Biochemist: The target is internal head protein, possibly just one domain of it. What is the site like?

Structural biologist: It is a mostly helical surface, with hydrophobic side chains flanked by charged ones. A 67-residue minibinder lays two helices against it. All structures and binding effects here come from prediction, not laboratory measurement.

Biochemist: The target sequence is MKTFKEFAAKTTITESSHGMEVKLGMALAEAERLFSRIKELAAAVDPSSFKGDQTKVKALLALCSDAGEIAKNGSKMKKRLEDLK

The starting binder is LRRLRRIIVRNAASLHRTMKRMRRRVRAIFAGSDDDPDGRRFAREFYRLLDELDEVLAFIQALAADD

The predicted pose of the binder on its target:
């Protein structure tokens, strides 16, 4: 399977409930991967480059919190799908 | 299937709100940072990841809405 987009286009042909679970599982796995990348990227920002700008420091802290929230929501959706199996 | 659909709708709405806030915060952090190539690279990659996530979420929501 070359890309998520190719997978997505191919799976729209399949209508079984099992096919639906596979499509959702793969999409949630990709979403979780993106959540992790976003969280890592936000955590890598060095606030010393803000030269003491408290507005930017507060925005960075909020960004890291939001990234954590996104990752938590992704894990929740994946777990709930797995629980339905 | 209906229970799964409800979970997805609720979480997707929350995720979209958080992603919108994150775009705003990235803009606030790097506004006026034209002389900071690392900051521009960070912002570009961050927006790219959020755009990809939007596409994945749209696919998930379409699956949940499909009969």

We begin with binder substitutions L49Y and E55R. Leu49 touches target Arg37 and Ile38, and Glu55 forms a salt bridge with target Lys5. Is affinity predicted to rise or fall?

Structural biologist: Neither, so the starting design remains the current lead. Tyr49 adds target Leu34 and Leu41, while Arg55 trades the bridge for contact with target Phe4. The effects may cancel.

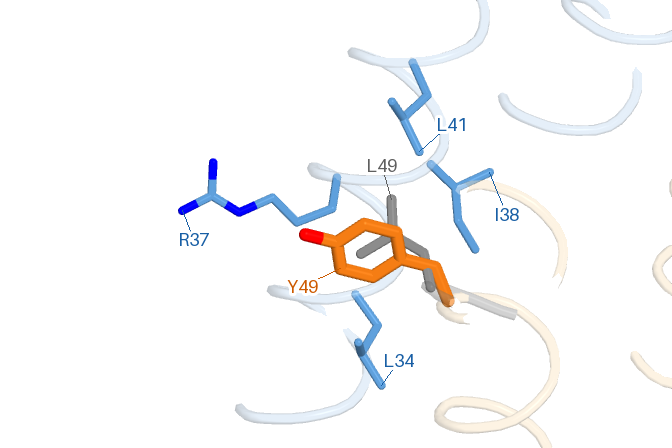
L49Y beside target Leu34, Arg37, Ile38 and Leu41, with the old side chain gray, the new one orange and target residues blue. Only one of the repeated predictions is pictured each time, with dashes for its possible hydrogen bonds; the discussion ignores those that don't recur across predictions.

Biochemist: Binder Leu63 rests against target Met20, Lys23 and Leu24. Can L63I be expected to out-bind the current lead?

Structural biologist: No, it ties and is not kept. Ile63 loses target Met20 but retains the others, which apparently suffices.

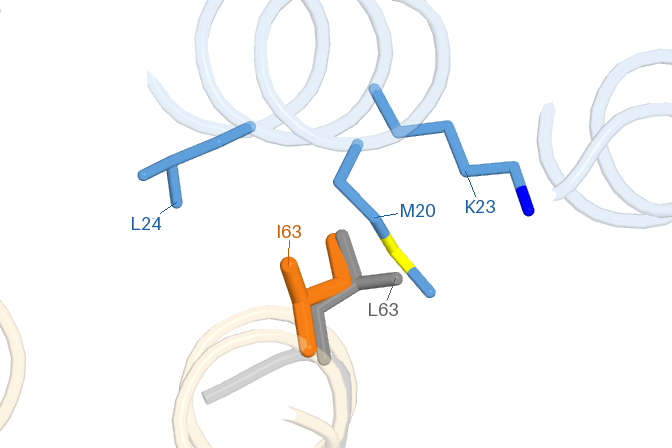
L63I with target Met20, Lys23 and Leu24.

Biochemist: Binder Ile29 touches target Phe50, Ala59 and Leu60, and Glu45 touches target Leu41. Is I29F with E45P predicted to bind more strongly?

Structural biologist: No, it appears weaker. Both keep their partners, and Phe29 adds target Lys56. Proline may disturb the binder's second helix, since it lacks a backbone hydrogen bond donor, but neither substitution is isolated.

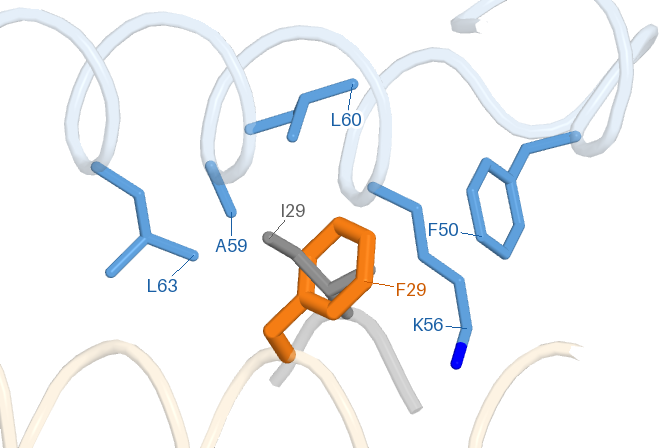
I29F with target Phe50, Lys56, Ala59 and Leu60.

Biochemist: Binder Leu53 meets target Ala31, Leu34 and Phe35. Does L53A gain or lose predicted affinity?

Structural biologist: It gains, and becomes the current lead. Ala53 retains target Leu34 and Phe35, while binder Met19, Leu50 and Val56 newly reach target Ile70, Ile38 and Glu30, respectively. The smaller side chain probably lets the helices settle better.

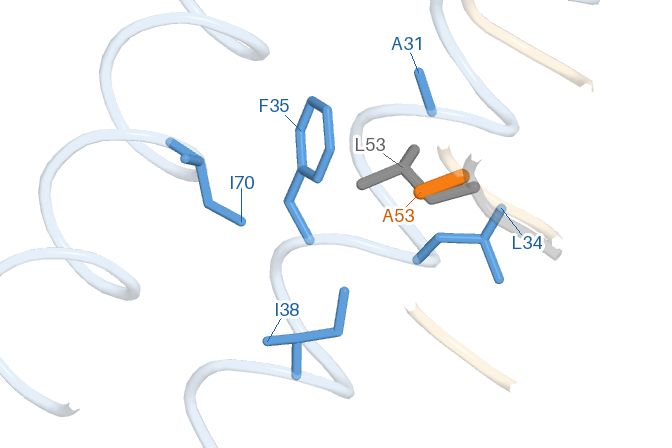
L53A with target Ala31, Leu34 and Phe35.

Biochemist: Next come T18Y, R48D and E52W. Thr18 touches target Asp66 and Ile70, Arg48 has no steady partner, and Glu52 touches target Leu34 near the like-charged Glu30. Can this variant out-bind the current lead?

Structural biologist: No, it is predicted to fall short. Tyr18 adds target Glu69, Trp52 keeps Leu34, and Asp48 stays unengaged. Binder Arg21 loses its salt bridge to Glu69 and binder Met19 loses Ile70, perhaps through crowding.

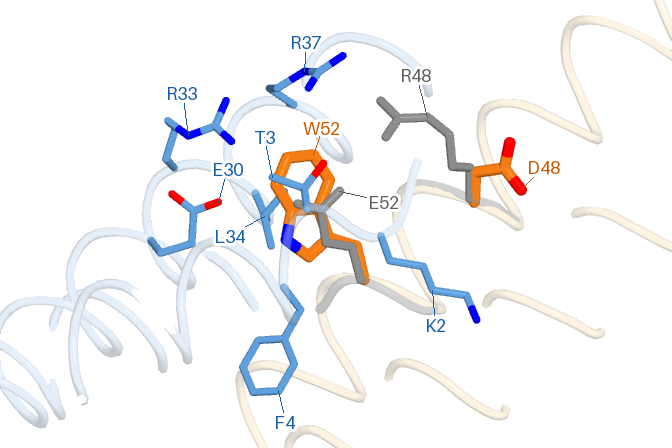
E52W and R48D with target Glu30, Arg33, Leu34 and Arg37.

Biochemist: Are L49I, L63F and D67R together predicted to strengthen binding? Leu49 touches target Arg37 and Ile38, binder Leu63 touches target Met20, Lys23 and Leu24, and terminal Asp67 has no steady contact.

Structural biologist: No, they appear to weaken it. Ile49 adds target Leu41, Phe63 loses Lys23, and Arg67 stays free. The ring may fit poorly, but the contacts offer no clear explanation.

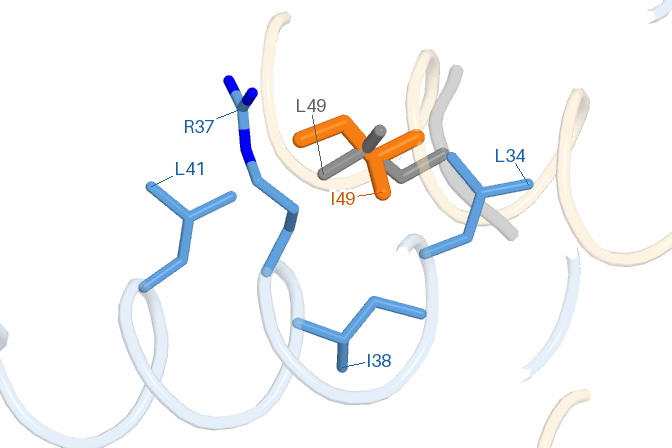
L49I with target Arg37, Ile38 and Leu41.

Biochemist: This step combines I8L, F46A and E52S. Ile8 touches target Leu24, Glu52 touches target Leu34, and Phe46 spans target Ile38, Leu41, Ala42 and Leu63. Tell me whether predicted affinity rises or falls.

Structural biologist: It falls sharply. Leu8 and Ser52 keep those partners, but Ala46 only grazes Ile38 and Leu41. Removing the ring probably leaves a hydrophobic gap, although the other substitutions may contribute.

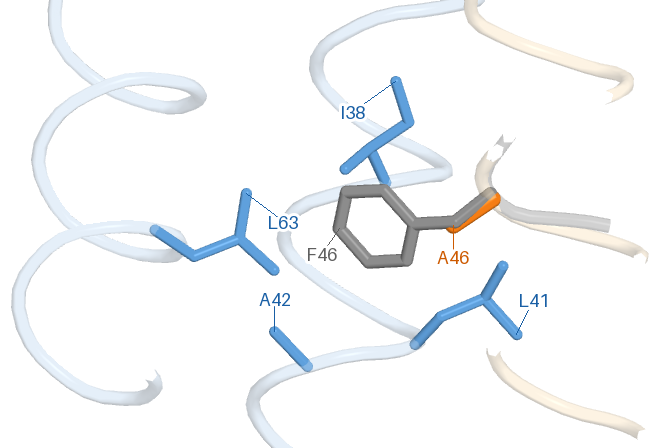
F46A with target Ile38, Leu41, Ala42 and Leu63.

Biochemist: Binder Phe42 covers target Leu41 and Val45, and Ile60 covers target Leu24, Ala27 and Leu28. Can F42T with I60M out-bind the current lead?

Structural biologist: No, the prediction is a tie. Met60 keeps the same partners, and Thr42 loses Val45. Binder Phe46 picks that residue up, which may compensate.

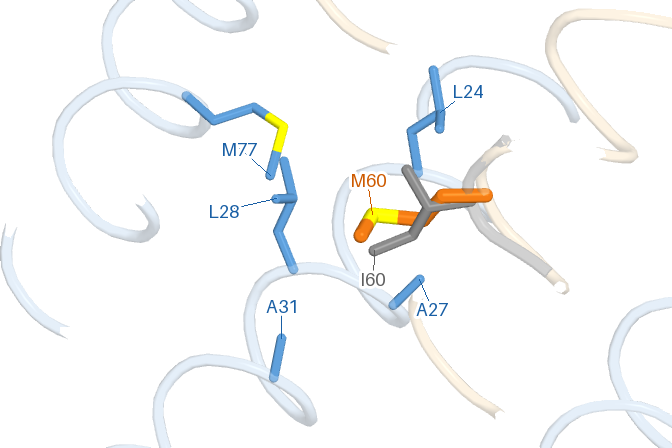
I60M with target Leu24, Ala27 and Leu28.

Biochemist: Is stronger binding predicted for L1M, I8V and I60V? Leu1 has no steady partner, Ile8 touches target Leu24, and Ile60 touches target Leu24, Ala27 and Leu28.

Structural biologist: No, it appears comparable. Met1 stays free and Val60 keeps its partners. Val8 leaves Leu24 and only brushes target Met77, but binder Leu4 reaches Leu24, possibly filling in.

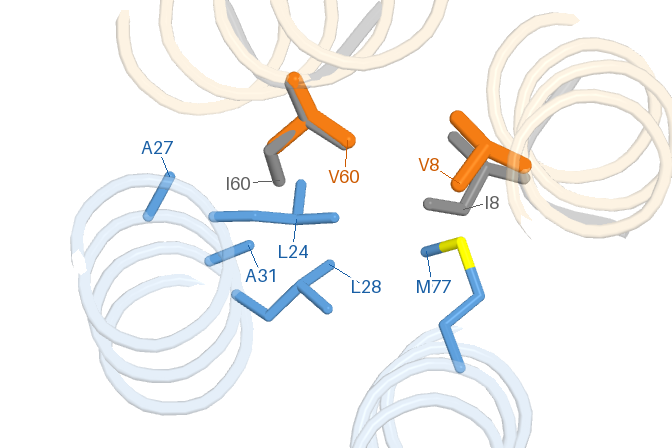
I60V and I8V with target Leu24, Ala27, Leu28 and Met77.

Biochemist: Binder Glu55 now only grazes target Phe4, while binder Leu63 still meets target Met20, Lys23 and Leu24. Does E55D with L63V gain or lose affinity?

Structural biologist: Neither, as modelled. Asp55 has no steady contact, and Val63 keeps Met20 and Leu24. Both positions seem to tolerate shortening, and the current lead still carries only L53A.

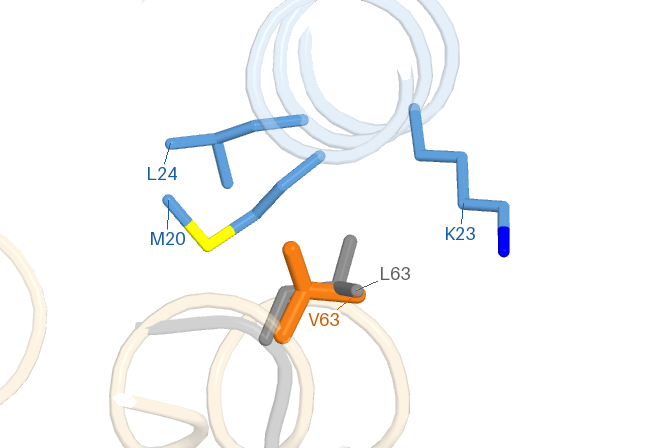
L63V with target Met20, Lys23 and Leu24.

Biochemist: Can L15M, F42M and E45I together out-bind it? Leu15 touches target Phe35, Ile70, Asn73 and Met77, Phe42 touches target Leu41 and Val45, and Glu45 shares Leu41.

Structural biologist: No, they tie in the prediction. Each new side chain keeps those partners, suggesting that flexible, hydrophobic methionine can stand in at binder positions 15 and 42.

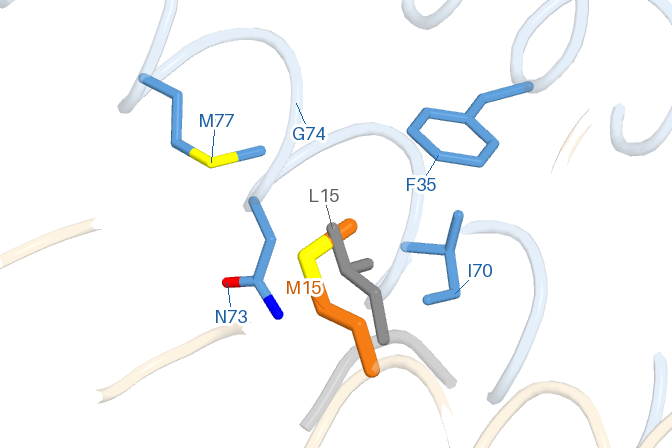
L15M with target Phe35, Ile70, Asn73 and Met77.

Biochemist: Now consider N11L, T18R and M22Q. Asn11 touches target Met77, Thr18 touches target Asp66 and Ile70, and Met22 touches target Leu63, Asp66, Ala67 and Ile70. Is binding predicted to be stronger?

Structural biologist: Yes, it appears stronger, and all three join the current lead. Leu11 meets target Leu28, Arg18 forms a salt bridge with Asp66 while keeping Ile70, and Gln22 hydrogen-bonds to the backbone of target Leu63. These matched polar groups plausibly help, though no substitution can be credited alone.

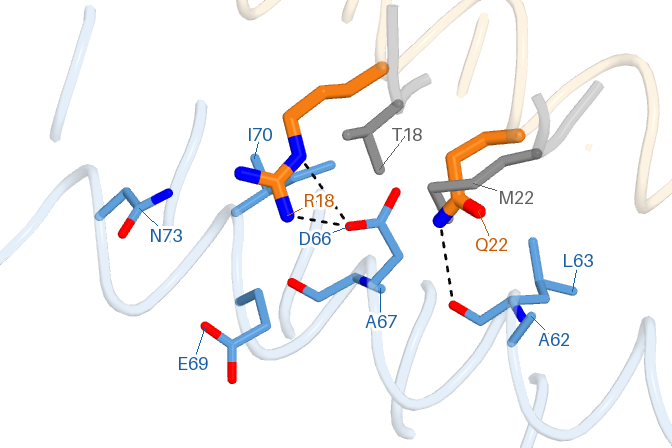
M22Q and T18R with target Leu63, Asp66 and Ile70.

Biochemist: Binder Leu15 now rests on target Phe35, and Arg25 touches target Ala62 and Leu63 while bridging to Asp66. Does L15K with R25Q gain or lose predicted affinity?

Structural biologist: It loses a great deal. Lys15 leaves Phe35 and merely skims target Ile70 and Met77, while Gln25 replaces the salt bridge with a hydrogen bond. Putting charge on a hydrophobic patch and removing a charge pair could both be costly.

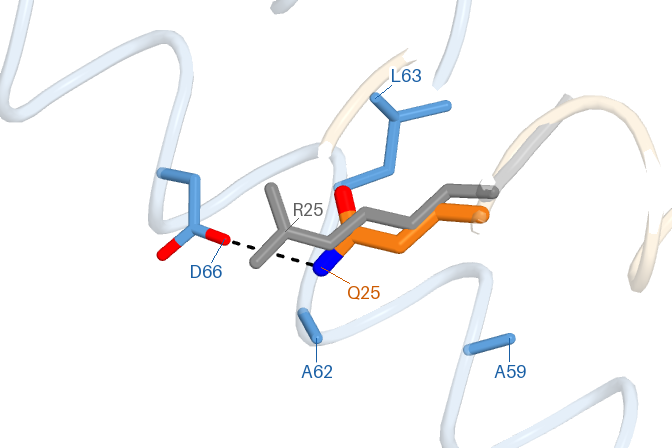
R25Q with target Ala62, Leu63 and Asp66.

Biochemist: Take R18H, L49F and F59K. Arg18 engages target Asp66 and Ile70, Leu49 touches target Arg37 and Ile38, and Phe59 nestles among target Phe4, Phe7, Ala8, Thr11, Lys23 and Ala27. Can this variant out-bind the current lead?

Structural biologist: No, it is predicted to fall far short. His18 loses the salt bridge, Phe49 adds target Leu41, and Lys59 abandons the pocket to pair with target Glu30. That pairing probably cannot repay the lost aromatic packing and Asp66 bridge.

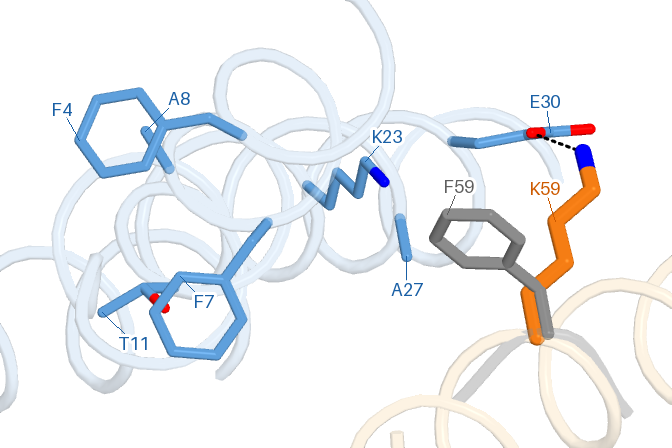
F59K with target Phe4, Phe7, Ala8, Lys23, Ala27 and Glu30.

Biochemist: Binder Leu50 lies against target Phe35 and Ile38, and Glu52 touches target Leu34 near Glu30. Is L50W with E52A predicted to bind more strongly?

Structural biologist: No, it appears far weaker. The binder cannot be placed reliably, so its new contacts are unknown. Tryptophan may be too bulky here, but that is conjecture.

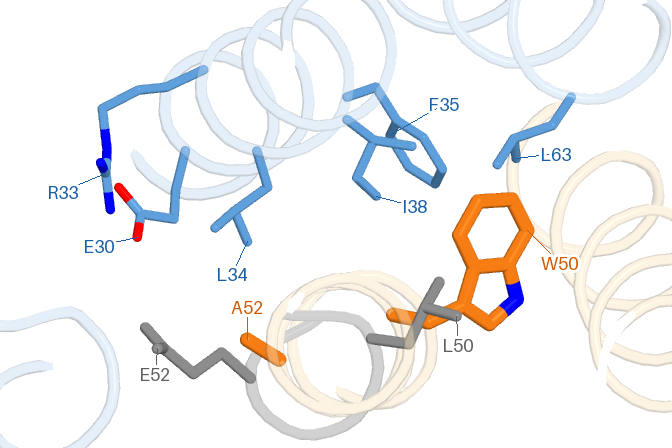
L50W and E52A with target Glu30, Leu34, Phe35 and Ile38.

Biochemist: Binder Leu1 now touches target Ser17 and Met20, and Ile60 touches target Ala27. Tell me whether L1N with I60M gains or loses predicted affinity.

Structural biologist: It gains, and both enter the current lead. Asn1 only brushes Ser17, and Met60 lightly meets target Leu24 and Ala27. Binder Leu63 regains Met20, and binder Leu11 shifts from target Leu28 to Met77. These contacts do not clearly explain the gain, and I60M earlier belonged to a tie.

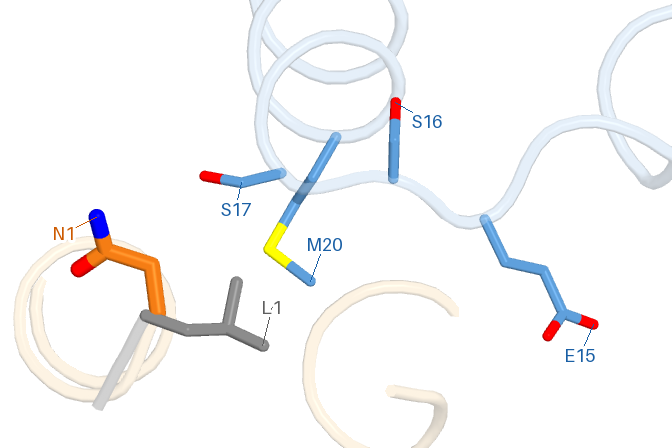
L1N with target Ser17 and Met20.

Biochemist: Can R18Y, V26D and F42V together out-bind that design? Arg18 engages target Asp66 and Ile70, Val26 touches target Leu63, and Phe42 covers target Leu41, Ala44 and Val45.

Structural biologist: No, computed binding falls far short. Tyr18 reaches target Phe35 and hydrogen-bonds to the backbone of target Ala67, but forfeits the salt bridge. Asp26 and Val42 make only glancing contacts. An acid beside hydrophobic Leu63 of the target probably compounds those losses.

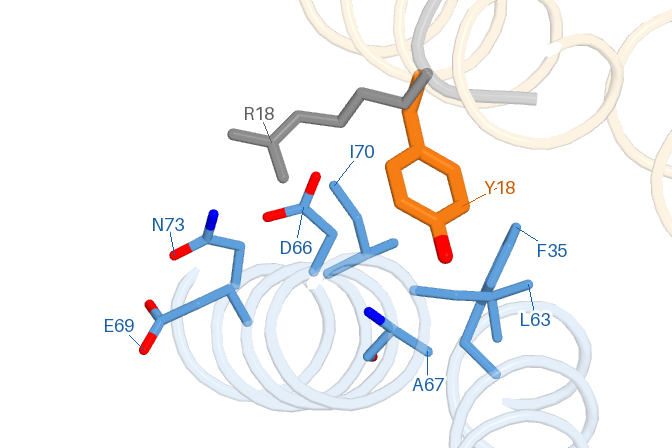
R18Y with target Phe35, Asp66, Ala67 and Ile70.

Biochemist: Binder Leu4 touches target Met20 and Glu21, and Arg25 still engages target Ala62, Leu63 and Asp66. Is L4A with R25Q predicted to bind more strongly?

Structural biologist: No, it appears weaker. Ala4 scarcely reaches Met20, and Gln25 again offers Asp66 a hydrogen bond in place of a salt bridge. Either loss could matter, even though binder Arg21 now pairs with Asp66.

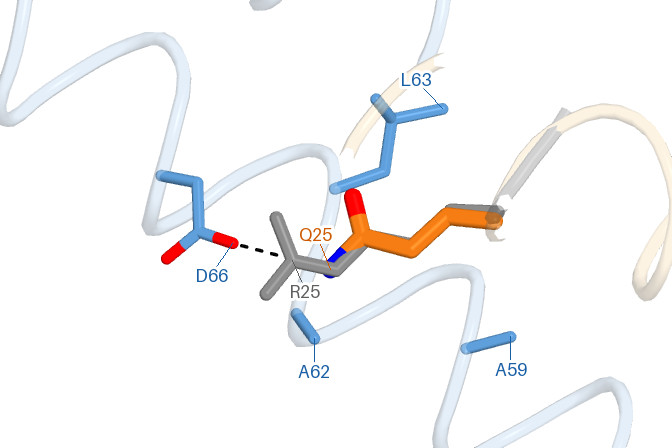
R25Q with target Ala59, Ala62, Leu63 and Asp66.

Biochemist: Binder Ala28 skims target Lys56 and Ala59, and binder Leu63 meets target Met20, Lys23 and Leu24. Does A28V with L63V gain or lose affinity?

Structural biologist: Neither; predicted affinity is about unchanged, and the current lead stands. Val28 rests on target Thr55 and Ala59, while Val63 keeps only Lys23. Added and lost packing may balance.

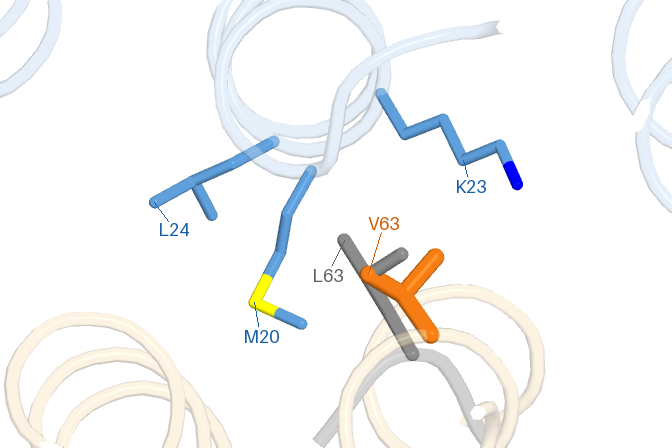
L63V with target Met20, Lys23 and Leu24.

Biochemist: Which design is best overall?

Structural biologist: The one carrying L1N, N11L, T18R, M22Q, L53A and I60M. It is predicted to bind far better than the start, with a confidently modelled interface.

Its sequence is NRRLRRIIVRLAASLHRRMKRQRRRVRAIFAGSDDDPDGRRFAREFYRLLDEADEVLAFMQALAADD

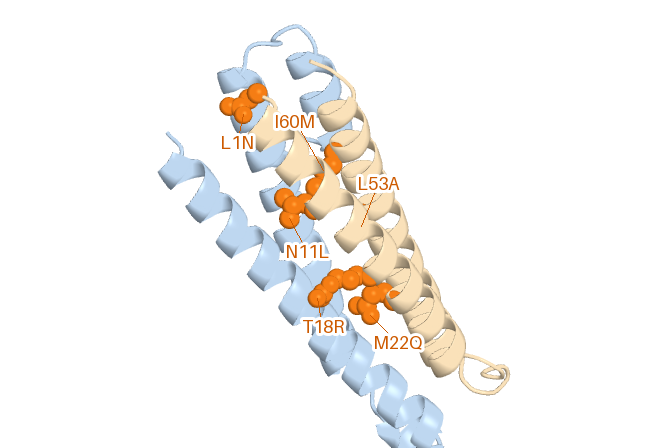
The final complex, with the target pale blue, the binder pale orange and side chains that differ from the start as orange spheres.

Biochemist: So what does this target want from a binder?

Structural biologist: The predictions favor a hydrophobic face with matched polar groups alongside, though most steps change several positions, so individual roles are inferred. Aromatic binder Phe46 covers the patch around target Ile38 and Leu41, and binder Phe59 fills the pocket by target Phe4 and Ala27. Binder Leu15 and Leu50 supply medium-sized hydrophobic side chains at target Phe35, as binder Val26 and Ile29 do at target Leu63. At binder position 53, alanine beats leucine, the only gain traced to a single substitution.

On the polar side, the predictions favor binder Arg18 and Arg25 against target Asp66, with binder Gln22 bonding to the nearby target backbone. Binder positions 42, 60 and 63 accept some variation. The changes to avoid appear to be charge at binder positions 15, 26 or 59, removal of the ring at 46 or the arginines at 18 and 25, great bulk at 50, and proline within the second helix.